# Edits to a nanobody against oxidized purine nucleoside triphosphate hydrolase

The target was an oxidized purine nucleoside triphosphate hydrolase from the bacterial candidate phyla.

Target sequence: MKQATLGFLIKRDENGKISEILLAMKKRGFGKGRINGTGGKVVSGEKIKDCVIRETQEEIAVTMIQPKKFGLIKFRFKYNENFNQDVHFYMCERWEGEPAESEEMKPRWYKIENIPYQKMWPDDKFWMPLFLRDKKITGKILFGENDLILENSIKSTD

Starting nanobody (VHH), numbered sequentially along the chain: QVQLQESGGGLVQAGGSLRLSCAASEHLPDDYAVGWFRQAPGKEREFVAAIEVYDGNTYYADSVKGRFTISRDNAKRTQYLQMSSLKPEDTAVYYCAALIAASRFGLSFKVEYWGQGTQVTVSS

Here is the predicted structure of the unmutated complex.
């Protein structure tokens, strides 16, 4: 089973609640214009946590310090099963460097009330609100044709 | 608006090779991929292979991996599917398709344009 990571830098308010999240727009190529976290496919022999650190450094010039896993979602594709994968979700509150625009990605801080779900991937509206309330997430999403979600079992584990 | 024209189908003996071509009527934007699907009689259309227009990343169905190679000539707006070690179960109508991303990391596709299809028949 293919493995991938998705990572998010976050800031907390004075009450310890998540108040801002760093998201990035893909500037070029397949998926251009979509807003996402950082991350990518885990390569052979790579530890999953090292993947999210490496990809975040490559995409926005930031070195995550002690990213914390907050979830695992199984992505399944009814008509394209070769694309099935498990995605490991990480958050990070401390980093070295400043988020920087690259050839591939344009990062921006969003207040949680201003997250642009309509420019993000369709599943994000089902797990992001749970994560933003500091919940750990698990589940499965089954996609059909044209990004139609056929099944959604995303839930908090705590 | 984009039209896709397949060519290169035909009859071939098992173990043989064919090369399918697909020409686009205009340049596809860099956020597209191009690919091939196939449909055998009485079966659902299934994914075969795709190549991203900008980055050149390739994707293959497990049933064809190692036997089929997808490539693209951007100057000619043409994609190629080199099929080798053909088996009777590869018999199908092969459709060219223009795709956009349907999920993050290029893991699924939404088909924007279909070609008309070309028959590939593999005899024993």
């Amino acid at each position: 089973m293919k493995q991938a990571t998705l990572g998010f830098l976050i800031k907390r308010d004075e009450n310890g609640k998540i108040s801002e999240i760093l998201l990035a727009m893909k500037k070029r190529g397949f998926g251009k214009g979509r807003i996402n976290g950082t991350g990518g496919k885990v390569v052979s022999g790579e530890k999953i946590k090292d993947c999210v650190i490496r990809e975040t450094q490559e995409e926005i010039a930031v070195t995550m310090i002690q990213p914390k896993k907050f979830g695992l979602i199984k992505f399944r594709f009814k008509y394209n099963e070769n694309f099935n994968q498990d995605v490991h979700f990480y958050m990070c509150e401390r980093w070295e460097g400043e988020p920087a625009e690259s050839e591939e990605m344009k990062p921006r801080w969003y207040k949680i009330e201003n997250i642009p779900y309509q420019k993000m991937w369709p599943d994000d509206k089902f797990w992001m609100p749970l994560f933003l309330r500091d919940k750990k997430i698990t589940g499965k999403i089954l996609f059909g044709e044209n990004d139609l979600i056929l099944e959604n079992s995303i839930k908090s584990t705590d | 608006q984009v039209q896709l024209q397949e060519s290169g189908g035909g009859l071939v003996q098992a173990g043989g090779s064919l090369r399918l071509s697909c020409a686009a009527s205009e340049h596809l934007p860099d956020d597209y991929a191009v690919g091939w699907f196939r449909q055998a009689p009485g079966k659902e259309r299934e994914f075969v292979a795709a190549i991203e227009v900008y980055d050149g990343n390739t994707y293959y169905a497990d049933s064809v991996k190692g036997r089929f190679t997808i490539s693209r000539d951007n100057a000619k707006r043409t994609q190629y599917l080199q099929m080798s070690s053909l088996k009777p179960e590869d018999t199908a109508v092969y459709y060219c398709a223009a795709l956009i991303a349907a999920s993050r990391f290029g893991l699924s596709f939404k088909v924007e344009y279909w070609g008309q299809g070309t028959q590939v028949t593999v005899s024993s």

All structures and effects on binding described here were predicted by a model, and none was measured in the laboratory.

## A33T

The CDR1 edit A33T ranked lower than the starting nanobody, which remained the working design. Binder A33 had rested against F30, in a target loop, whereas the threonine variant could not be placed on the target with confidence. A β-branched, partly polar side chain may have fitted poorly where a methyl group had met the aromatic ring.

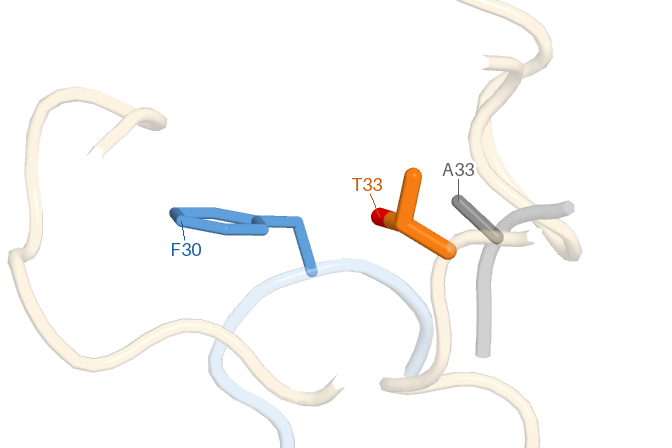
A33T beside target F30, with the old side chain in gray, the new one in orange and the target in blue. Dashes in these pictures mark polar contacts in a single prediction; the text goes by what most predictions agree on, which may be fewer bonds.

## D31I

D31I, also in CDR1, was computed to be strongly unfavorable and was dropped. The aspartate had lain against target K32, and no reliable binding arrangement emerged with isoleucine. A branched hydrocarbon was plausibly a poor neighbor for the charged lysine.

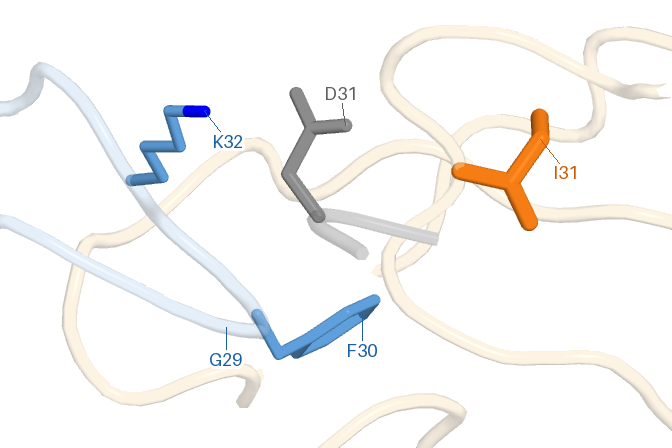
D31I near target G29, F30 and K32, with the variant superimposed on the earlier design's pose.

## S103G

With S103G in CDR3, the nanobody was about as likely to bind, by the model, as the working design, which kept its serine. S103 had only grazed target F77 and W121, and glycine made similarly faint contact with target W121 and D147. Binder S108 gained a hydrogen bond to target D147 without a net benefit. The side chain at 103 appeared to contribute little in this background.

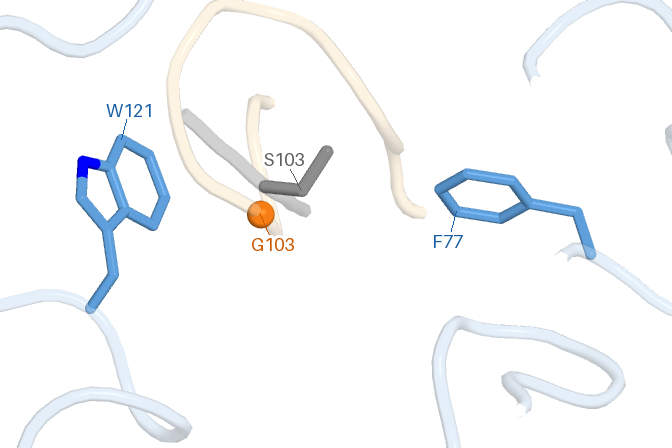
S103G with target F77 and W121.

## D31N

The edit D31N left the ranking essentially unchanged and was not carried forward. Asparagine lay against target K32 as aspartate had, while binder L107 shifted from target F77 to F83. Taken with D31I, this suggested that a small polar side chain mattered more here than a negative charge.

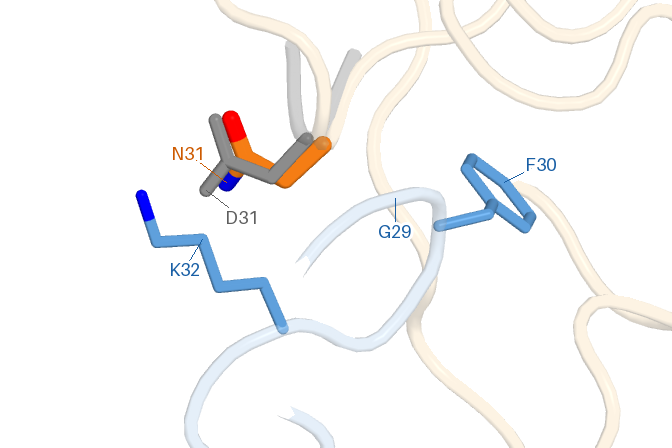
D31N alongside target G29, F30 and K32.

## D31Y, A101M, R104S and K110R

Together, D31Y, A101M, R104S and K110R were predicted to destabilize the complex, and the working design stood. Binder R104 had reached target L6 and W121, hydrogen-bonded to N36 and formed salt bridges with D123 and D124. Binder D31 had met target K32, binder A101 target F30 and W121, and binder K110 target N146. The variant's placement was uncertain. Serine lacks the length and charge to replace the arginine, a plausible cost, but no edit was isolated.

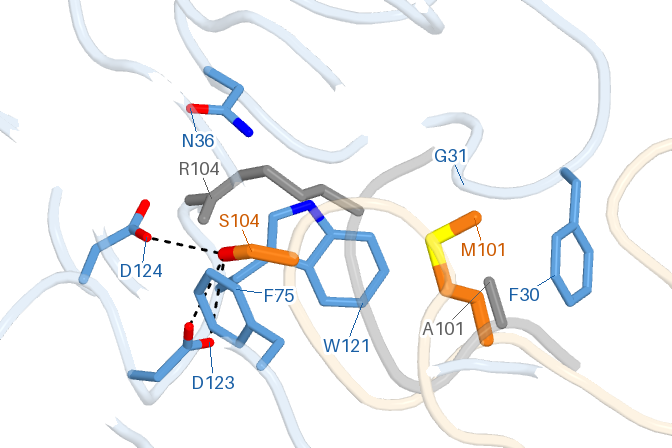
R104S and A101M among target F30, G31, N36, F75, W121, D123 and D124.

## A101I, F105Q, L107Y and K110H

A variant combining A101I, F105Q, L107Y and K110H in CDR3 ranked far lower and was set aside. In the working design, F105 had sat against target L6, G39 and G40, and L107 against target F77 and Q85. Neither these contacts nor those of binder positions 101 and 110 could be followed, because the model found no dependable pose. Crowding at 101 or 107, or loss of the hydrophobic ring at 105, could have contributed.

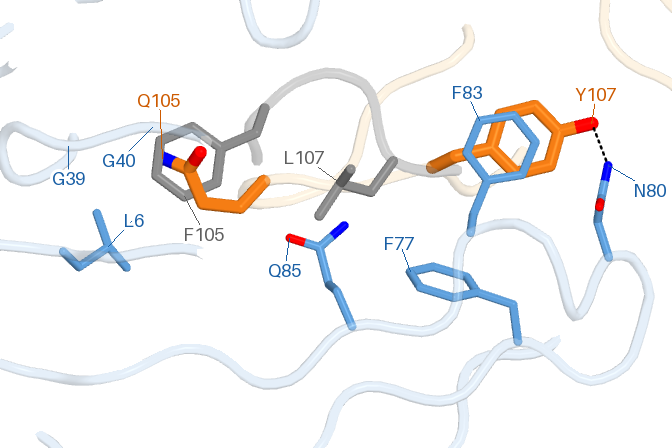
F105Q and L107Y with target L6, G39, G40, F77, N80, F83 and Q85.

## L107G

The CDR3 edit L107G was predicted to stabilize the complex, and the variant became the working design. Leucine's packing against target F77 and Q85 gave way to glancing contact with F77, N80 and F83. Other binder residues gained contacts: L99 with target F30, A102 with target N146, and F105 with target Q85. A backbone hydrogen bond between binder D62 and target N82 was lost. Glycine's small size and backbone freedom may have let the rest of the loop settle closer.

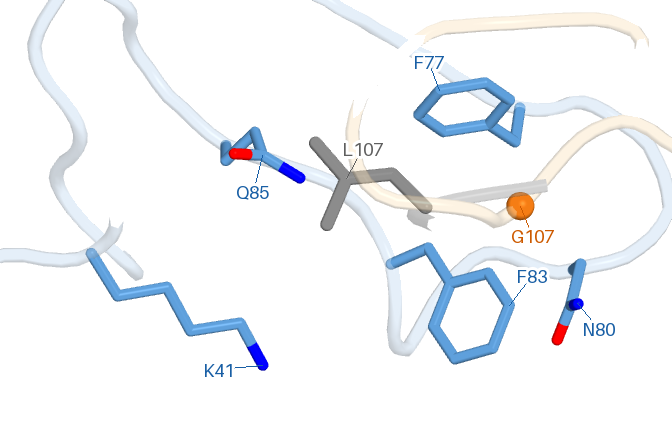
L107G near target K41, F77, N80, F83 and Q85.

## L99I

L99I, near the start of CDR3, was computed to be favorable and joined L107G in the working design. Both isomers leaned on target F30, so the contacts did not explain the gain. Branching nearer the backbone might have fitted the ring better or steadied the base of the loop.

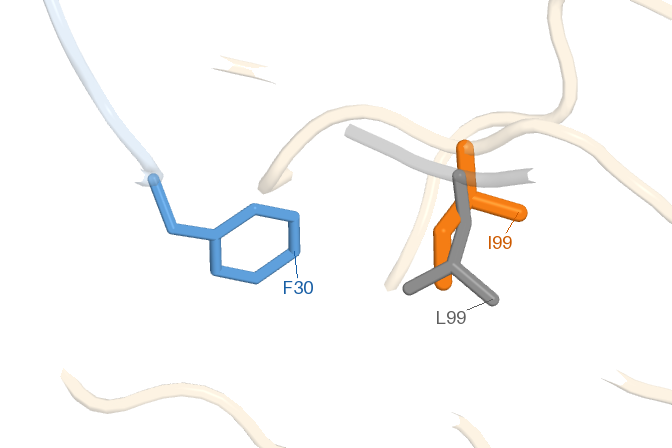
L99I next to target F30.

## R104K

By the model, R104K made the nanobody less likely to bind, so arginine was retained. Lysine preserved the salt bridges to target D123 and D124 and the contact with W121, but lost the packing against L6 and the hydrogen bond to N36. In the binder's framework, F47 gained contact with target F83, and K65 approached the like-charged target K2. Positive charge alone therefore seemed insufficient, probably because arginine's flat guanidinium group can engage more partners at once.

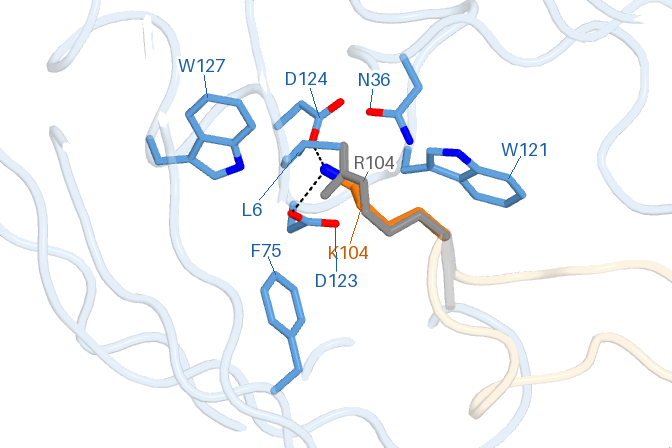
R104K among target L6, N36, F75, W121, D123, D124 and W127.

## D30E, V34M, Y59I and A101P

The variant carrying D30E, V34M, Y59I and A101P ranked higher, and all four edits entered the working design. In CDR1, D30 had formed a salt bridge with target K32; the longer E30 instead lay along target R28 and K32 and hydrogen-bonded to the backbone of G29. Binder position 34 had no persistent target contact before or after. In CDR2, I59 kept the tyrosine's contact with target F83. In CDR3, P101 added target G31 to alanine's partners, F30 and W121. Binder F47 lost contact with target N80. Glutamate's reach or proline's rigidity may have helped, but the gain could not be assigned to one edit.

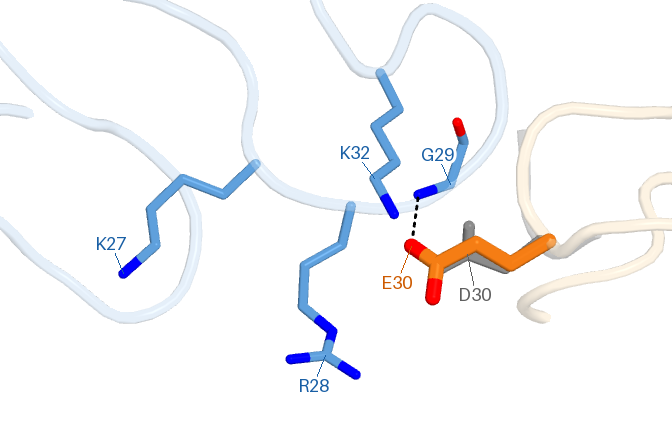
D30E beside target K27, R28, G29 and K32.

## E30D, P101A, R104K and G107L

Combining E30D, P101A, R104K and G107L was predicted to destabilize the complex greatly, and none was kept. The model could not dock this variant convincingly. The edits shortened the side chain that had bonded to target G29, removed the proline beside target G31, and restored bulk where binder G107 had by then formed a backbone hydrogen bond to target N80. Lysine at 104 and leucine at 107 had each been disfavored in single comparisons, though their shares here were unknown.

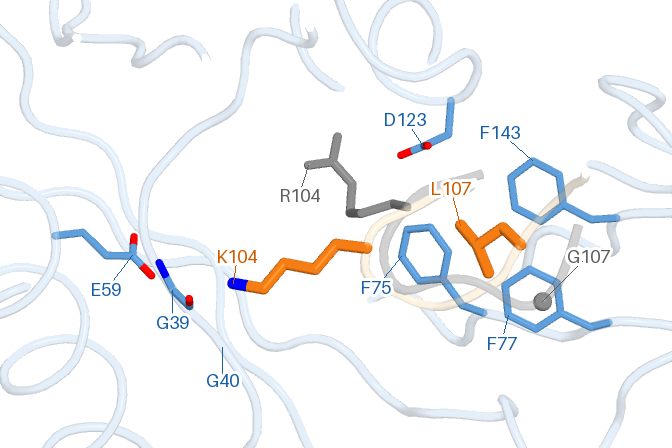
R104K and G107L with target G39, G40, E59, F75, F77, D123 and F143, the variant overlaid on the earlier design's pose.

## F109S

F109S in CDR3 was computed to be highly unfavorable and was discarded. In the working design, the F109 ring met target F30 while its backbone hydrogen-bonded to that of target N146. No trustworthy pose remained with serine. Because serine can in principle make the same backbone bond, loss of the aromatic ring was the likelier cause.

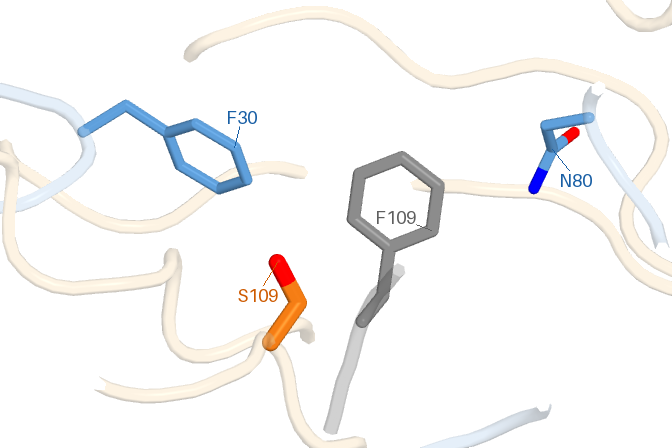
F109S near target F30 and N80, with the variant aligned to the earlier design's pose.

## F109P

At the same position, F109P ranked far below the working design, and phenylalanine stayed. The binding geometry was again unresolved. Proline lacks an aromatic ring to set against target F30, and its constrained backbone, with no amide hydrogen, may also have disturbed the pairing with target N146.

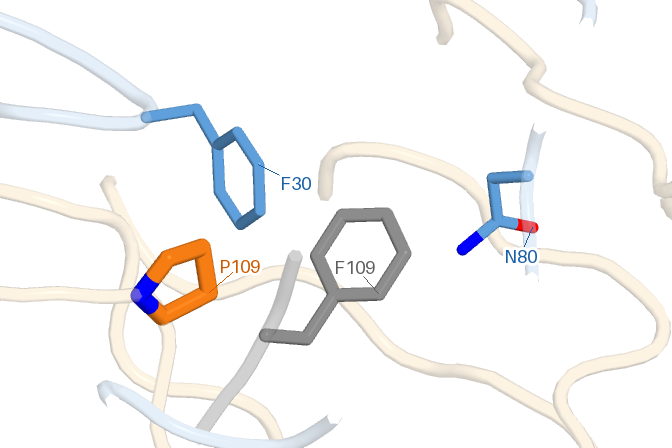
F109P near target F30 and N80, with the variant superimposed on the earlier design's pose.

## P101A, S103R, R104T and G106D

With P101A, S103R, R104T and G106D, the nanobody was much less likely to bind, by the model, and the working design was unchanged. Binder S103 had nestled against target F77 and F143, and G106 had skimmed target F77 and F83. The variant gave no reliable contacts for comparison. It put charges at these aromatic-facing positions while removing the proline beside target F30 and the arginine that bridged target D123 and D124. Any of these changes could have been costly.

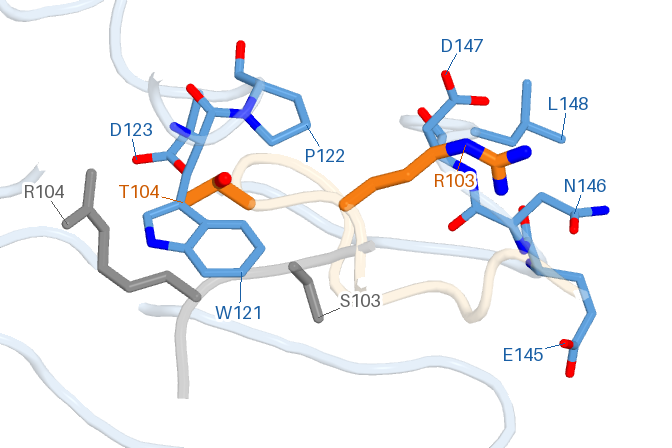
R104T and S103R with target W121, P122, D123, E145, N146, D147 and L148, the variant overlaid on the earlier design's pose.

## E52L

The CDR2 edit E52L was predicted to destabilize the complex markedly and was not adopted. Leucine kept glutamate's contact with target F30 and added G29. Binder F105 gained target F75 and F77, and binder F109 formed a backbone hydrogen bond with target D147. In CDR1, however, E30 lost its packing against target R28 and K32, and A33 lost target F30. The new contacts apparently did not compensate for this weakened hold on the target loop.

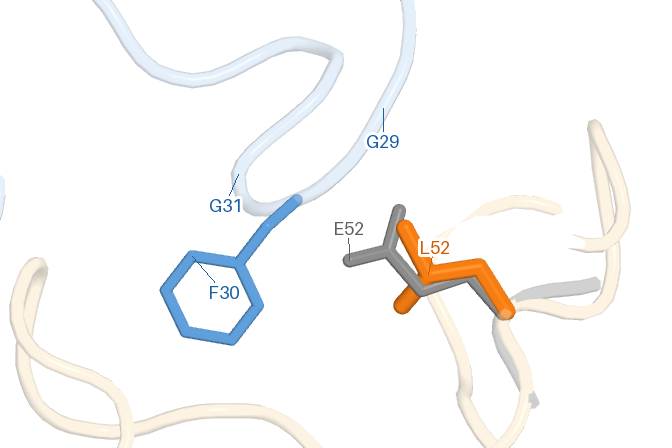
E52L beside target G29, F30 and G31, with the old binder superimposed on the new pose.

## The design with D30E, V34M, Y59I, L99I, A101P and L107G

The best design overall carried these six edits. It ranked far higher than the starting nanobody, and its interface was predicted with confidence.

Final sequence: QVQLQESGGGLVQAGGSLRLSCAASEHLPEDYAMGWFRQAPGKEREFVAAIEVYDGNTIYADSVKGRFTISRDNAKRTQYLQMSSLKPEDTAVYYCAAIIPASRFGGSFKVEYWGQGTQVTVSS

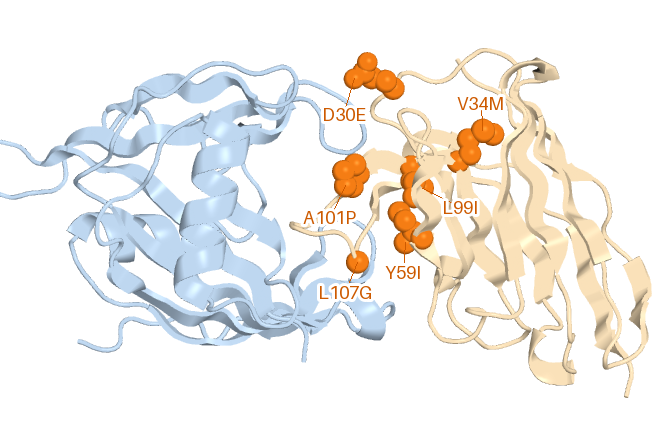
The whole final complex, with the target in pale blue, the binder in pale orange and side chains that differ from the start as orange spheres.

## What the predictions favored

The predictions favored a CDR3 anchored by arginine at 104, which paired with target D123 and D124, hydrogen-bonded to N36 and lay against L6, F75 and W121. Next to it, binder F105 covered target L6, Q85 and V87. Target F30 was the other focus, surrounded by binder A33, E52, I99, P101 and F109. There, single edits supported a small side chain at 33, glutamate over leucine at 52, isoleucine over leucine at 99, and an aromatic ring at 109.

Glycine was preferred to leucine at binder position 107, in a stretch where binder S108, F109 and V111 hydrogen-bonded to target N146. Near target K32, binder position 31 accepted either aspartate or asparagine. Binder E30, M34, I59 and P101 were supported only as a group.

The predictions argued against replacing binder R104, even with lysine, removing the ring at 109, placing threonine at 33, or introducing a branched hydrocarbon at 31 or 52. Added contacts alone did not ensure better predicted binding when others around the target's R28–K32 loop were lost.